# Minibinder replacements against a Bacillales anti-sigma factor antagonist

The target is an anti-sigma factor antagonist from Bacillales.

Target sequence: MADINQIDDIVVVTLAGELDNLQANRIRSTISSSIFTGKVRGIIWDLSRLGFMDSAGIGLILGRMRDLAPYNGETFIINPSPTMEKIFNFSGLGSNIRHGSVESVIGEIGGVLYEK

Starting minibinder: MNKKSLVPFSTELDGKTRYVVAFIEEDEDGKIDIVMAELMSEEAYLDVRDFLEGRDQIEVSKEEAEELARLALNQ

Modelled complex:
């Protein structure tokens, strides 16, 4: 199950239960459309309630990171399980992982926005 | 210190195109250990492949690709 919310220029994707290929494809389409408006500056993947993820989830996140690259967008992954964290490290995403609340990570991005 | 990599590939197995990702560790001597391999959808494969574009990538032979695809099928 997935819930997608946009707060200003930040998209928060909450994943719960199991992520399969059908859900991954639906989420991919929605988020890519948002990114290509040029109005998204960050995506937060909240995995706190996600019980299982396979390569469908890895492809989903990596593809959207690539979609964000032309816009200098940031990606954060919140509260992955230890097993998922090890898997993310194979893709070089260790520095994108946060353990804590969505609000804390939104604040981290917001601090950057005030530095203009 | 072991280098961790994703290696996405496609291969023909049992008359079907299979999309696979291998999770690989390479030690300092260049020895490769395949930690796991998983089947993926074409969409996920393209996402991973495109994300890795321009990075140094480990090549898999046709024989290795078929072996890994069979391992992934049996998981």
């Amino acid at each position: 199950m997935a819930d997608i919310n946009q707060i200003d220029d930040i998209v928060v994707v909450t994943l719960a239960g199991e992520l399969d290929n059908l859900q991954a494809n639906r989420i991919r389409s929605t988020i890519s459309s948002s990114i290509f408006t040029g109005k998204v500056r960050g995506i937060i993947w909240d995995l706190s309630r996600l019980g299982f993820m396979d390569s469908a989830g890895i492809g989903l996140i990596l593809g959207r990171m690539r979609d964000l690259a032309p816009y200098n967008g940031e990606t954060f992954i919140i509260n992955p399980s230890p097993t998922m964290e090890k898997i993310f490290n194979f893709s070089g995403l260790g520095s994108n992982i946060r353990h804590g609340s969505v609000e804390s990570v939104i604040g981290e991005i917001g601090g950057v926005l005030y530095e203009k | 210190m072991n280098k961790k990599s994703l290696v996405p590939f496609s291969t023909e197995l049992d008359g079907k195109t299979r999309y696979v990702v291998a999770f690989i560790e390479e030690d300092e001597d260049g020895k490769i250990d395949i930690v796991m391999a998983e089947l993926m959808s074409e969409e996920a494969y393209l996402d991973v492949r495109d994300f890795l574009e321009g990075r140094d990538q480990i090549e898999v032979s046709k024989e290795e690709a078929e072996e890994l695809a069979r391992l992934a099928l049996n998981q």

All structures and binding effects described here are predicted by computation, and none has been measured.

## L6->F/F23->Y

The mutant L6->F/F23->Y comes out far behind the starting design, our first parent, in the prediction. On the binder's first two strands, L6 packs against target F90 and S91, and F23 against target I58, I87 and F90. The mutant cannot be placed reliably. Extra bulk or a hydroxyl may disturb this largely hydrophobic patch, but the two replacements cannot be separated.

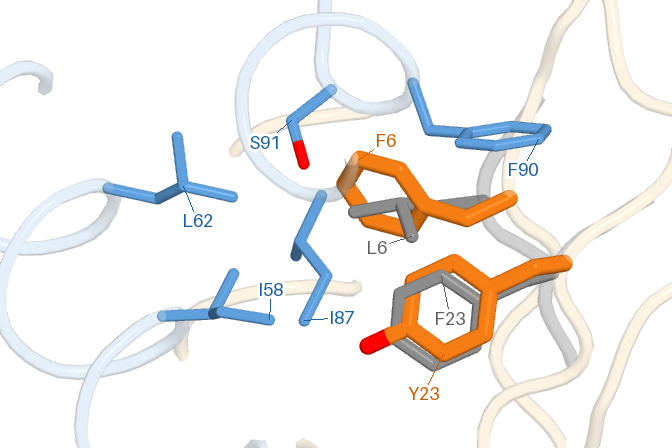
L6->F/F23->Y near target I58, I87, F90 and S91, with old side chains gray, new ones orange and target residues blue. Dashes in these pictures mark polar contacts in a single prediction; the text follows the consensus of the predictions, so the two can differ.

## M40->A

With M40->A, predicted affinity is much lower. The binder's loop methionine rests on target S55, and with alanine there the complex has no dependable pose. In this parent, the long side chain seems to provide support that a methyl group cannot.

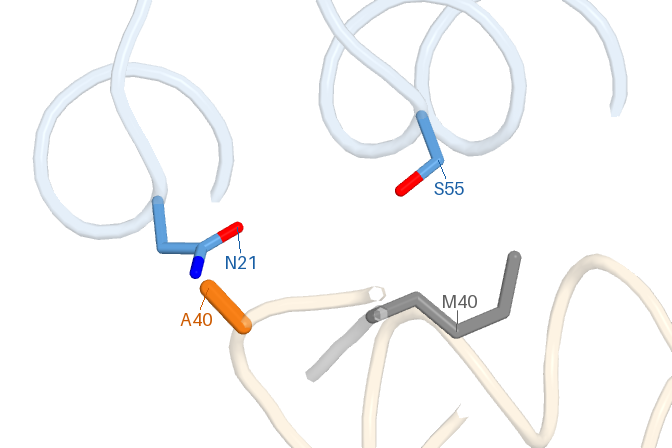
M40->A laid onto the parent's pose, beside target N21 and S55.

## E53->T/R55->H

The pair E53->T/R55->H is inferior by the score. In this binder loop, E53 forms a salt bridge with target R66, while R55 just grazes target S91. Neither new residue keeps a steady contact. The lost charge pair is a plausible cause, although the histidine may also contribute.

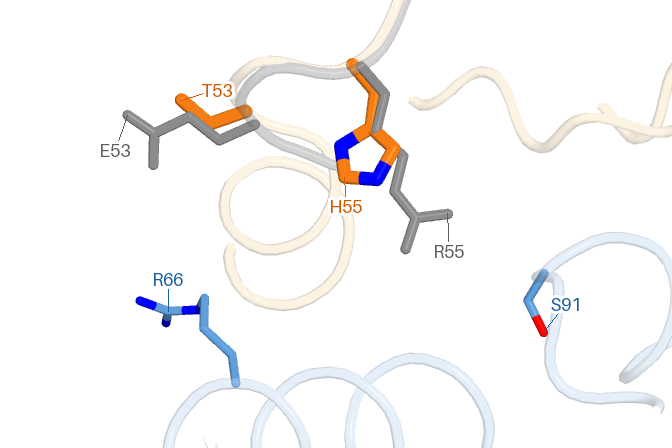
E53->T/R55->H with target R66 and S91.

## E43->A

Predicted affinity is essentially unchanged by E43->A. The glutamate, on the binder's first helix, lies against target N25, whereas alanine only brushes N25 and R28. Binder E38 meanwhile gains packing on target S55. The glutamate appears dispensable, but the parent stays.

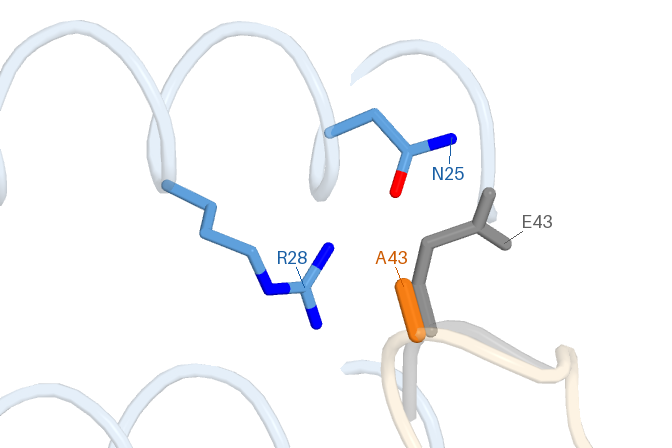
E43->A beside target N25 and R28.

## E38->Q/M40->A

The mutant E38->Q/M40->A is predicted to bind more tightly and becomes the parent. On the binder's third strand, Q38 retains the glutamate's hydrogen bond to the backbone of target S55 and adds packing on target D54. A40 hardly reaches S55, but binder V21 now packs there.

Since M40->A alone fares so poorly, the glutamine evidently makes the difference, though it is never tested with the methionine. A neutral amide probably sits more comfortably beside the acidic D54 than a carboxylate does.

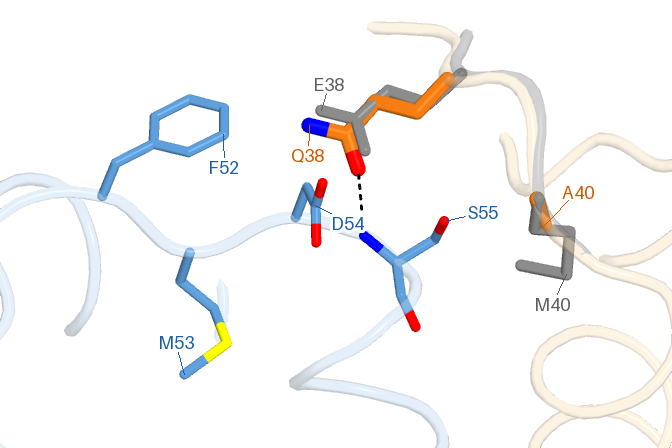
E38->Q/M40->A with target F52, M53, D54 and S55.

## V21->L

V21->L is superior by the score and is carried forward. Valine on the binder's second strand reaches only target S55; leucine keeps that contact and extends to target I58. Binder V48 also picks up packing on target L62. The extra carbon likely fills out the hydrophobic core of the interface.

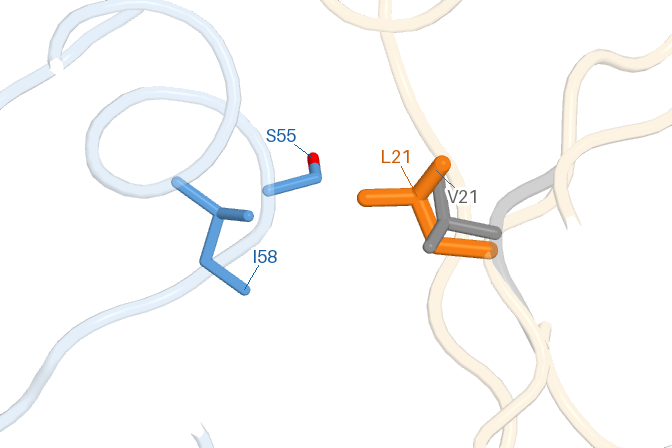
V21->L against target S55 and I58.

## E59->Q

E59->Q comes out level with the parent in the prediction and is not kept. This binder loop position has no steady target contact as either acid or amide, consistent with its charge mattering little.

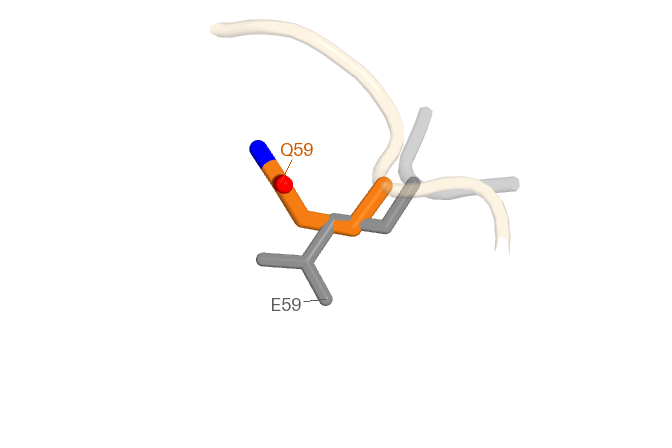
E59->Q, with no target residue close enough to draw.

## L71->E

For L71->E, predicted affinity stays about the same, so the parent stands. Trading a hydrophobic side chain for a charged one is a big chemical change, but neither engages the target from this spot on the binder's second helix.

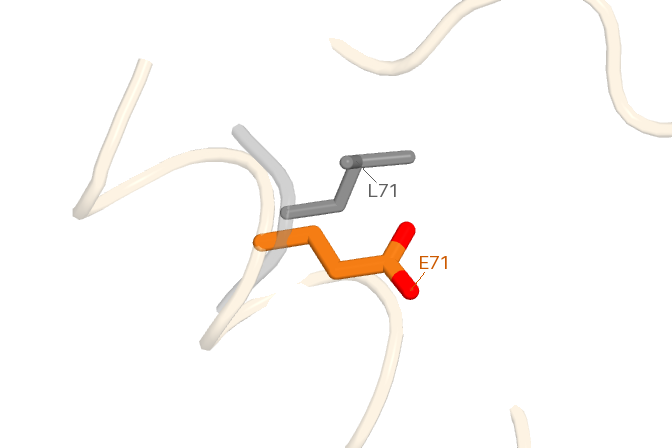
L71->E, with no target residue near enough to show.

## F51->V

F51->V is predicted to bind far more weakly. The phenylalanine, on the binder's first helix, packs on target L62 and M65. Valine keeps L62 but touches R66 in place of M65. Elsewhere, binder L6 loses its packing on target F90, and binder L21 its packing on I58. The ring may therefore help seat the whole binder.

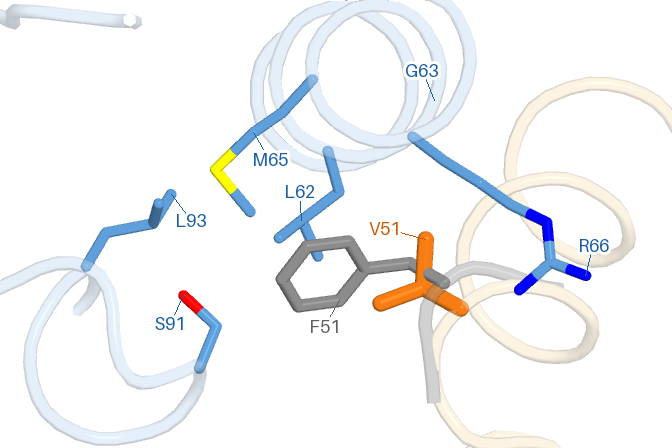
F51->V among target L62, M65, R66, S91 and L93.

## D47->E

The replacement D47->E comes out behind in the prediction. From the binder's first helix, aspartate forms salt bridges with target R28 and R64 and lies against target G59 and G63. Glutamate preserves all of this and adds packing on R28, so the contacts do not explain the decline. Perhaps the longer chain fits less easily so close to the target's backbone.

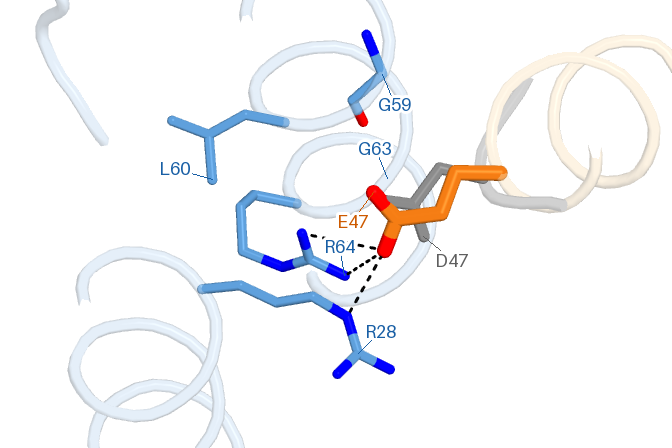
D47->E with target R28, G59, G63 and R64.

## F51->L

F51->L is far inferior by the score. Like valine, leucine contacts target L62 and R66 and misses M65. The binder also loses the packing of L6 on target F90, that of Q38 on target D54, and the salt bridge from E53 to target R66. Hydrophobicity alone seems insufficient here; the reach and flat shape of the ring probably matter.

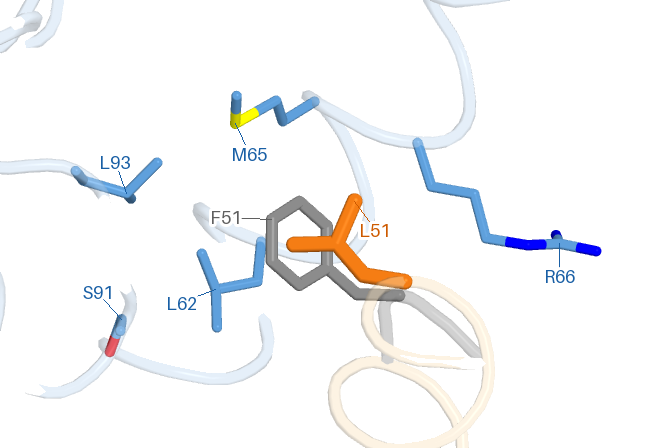
F51->L near target L62, M65 and R66.

## A44->R

Predicted affinity is much lower with A44->R. The alanine, on the binder's first helix, lightly touches target R28, S55 and G59, and the arginine mutant yields no trustworthy pose. Light contact need not mean spare room: arginine may crowd this spot, and it brings positive charge toward R28.

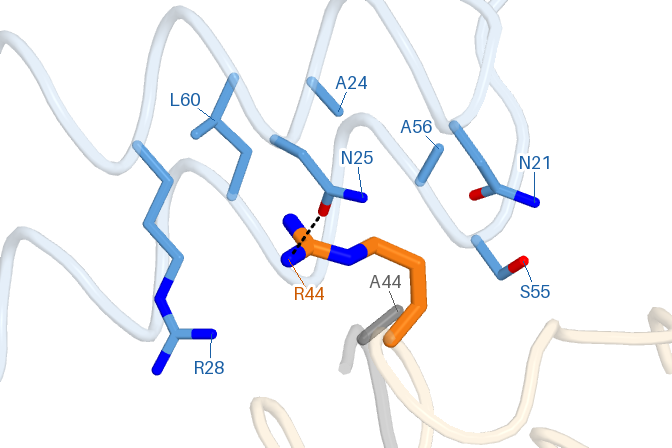
A44->R near target N21, N25, R28 and S55.

## M1->S/E59->Q

The mutant M1->S/E59->Q comes out ahead in the prediction and takes over as parent. Neither the binder's N-terminal residue nor its loop position 59 touches the target steadily, before or after. E59->Q alone makes no difference, which points to the serine or to the combination, but the contacts offer no explanation.

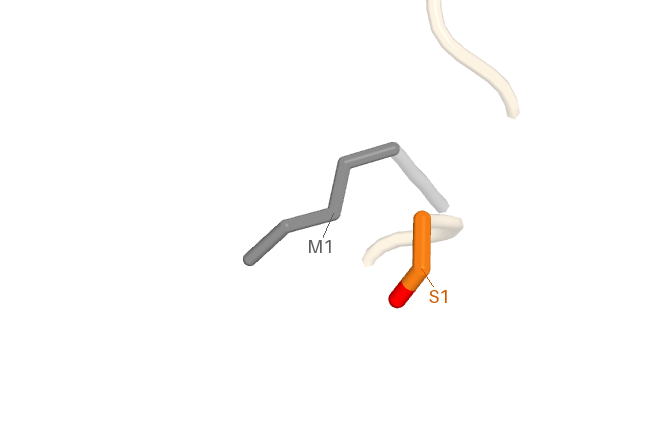
M1->S, with no target residue close enough to draw.

## L6->P/F51->V

L6->P/F51->V is predicted to bind much more weakly. In the parent, binder L6 makes a backbone-to-backbone hydrogen bond with target F90 and packs on F90 and S91, while binder F51 covers target L62 and M65. No reliable pose emerges for the mutant. Proline lacks an amide hydrogen and suits strands poorly, but F51->V is already damaging alone, so the proline's share is unknown.

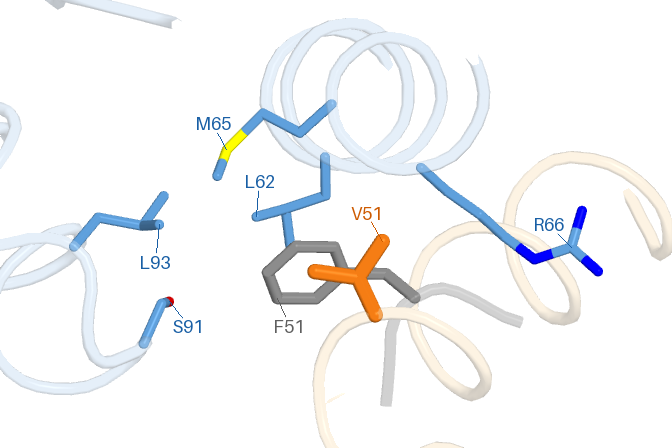
F51->V with target L62, M65, R66, S91 and L93.

## E25->D/F51->V

E25->D/F51->V falls far behind in the prediction. E25, on the binder's second strand, packs on target F90, and the mutant's placement is uncertain. The shorter aspartate might miss F90, yet losing the F51 ring from target L62 and M65 could account for the result by itself.

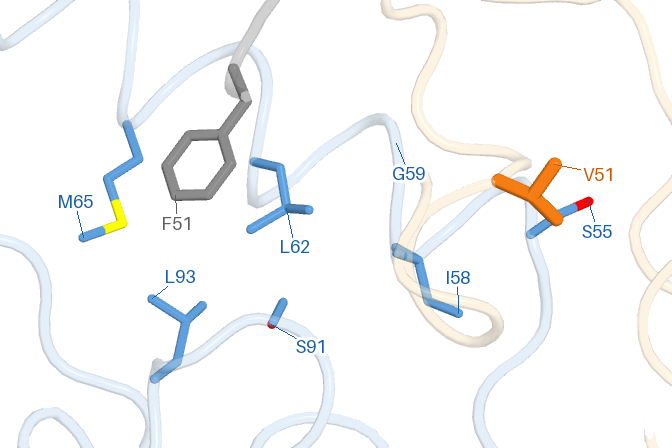
F51->V laid onto the parent's pose, near target I58, L62 and M65.

## A40->K/E53->Q

With A40->K/E53->Q, predicted affinity is far lower. Binder A40 only skims target S55, binder E53 pairs with target R66, and the mutant has no convincing pose. Glutamine gives up the charge for that salt bridge, as threonine does, and lysine may be awkward near S55. Neither replacement is tested alone.

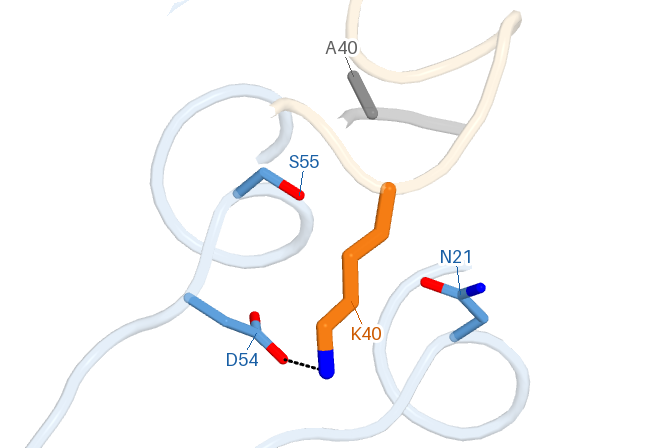
A40->K beside target N21, D54 and S55.

## The final design

The best design carries M1->S/V21->L/E38->Q/M40->A/E59->Q. It is predicted to bind far more tightly than the starting design, with a confidently modelled interface.

Final sequence: SNKKSLVPFSTELDGKTRYVLAFIEEDEDGKIDIVMAQLASEEAYLDVRDFLEGRDQIQVSKEEAEELARLALNQ

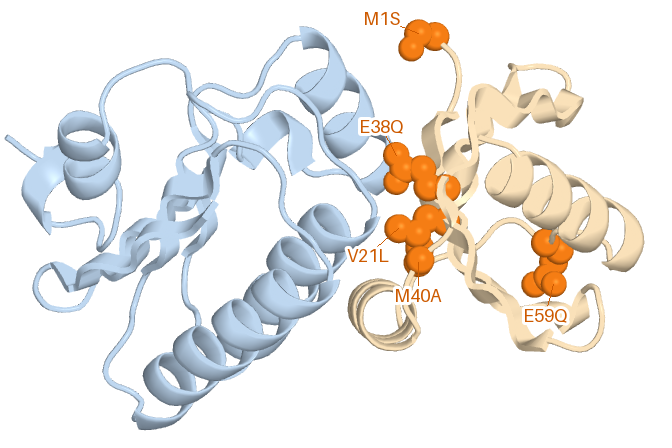
The final complex, with the target pale blue, the binder pale orange and side chains that differ from the start as orange spheres.

## What this target wants

The predictions favor close hydrophobic packing across target I58, L62, M65, I87 and F90. The clearest preferences in the binder are phenylalanine at 51, for L62 and M65, and leucine at 21, to reach I58. Binder L6 and F23 cover F90 with help from K4, E25 and V35, though their individual contributions are untested.

Around that patch, the predictions favor acids facing the target's arginines: aspartate at binder 47 for R28 and R64, and probably glutamate at 53 for R66. Near target D54, they favor a neutral glutamine at binder 38, which in the final model hydrogen-bonds to the backbone of target M53 and S55.

They argue against smaller aliphatic residues at binder 51, a longer acid at 47, arginine in place of the small A44, and alanine at 40 while 38 is still glutamate. Binder positions 43, 59 and 71 appear tolerant of the replacements tried.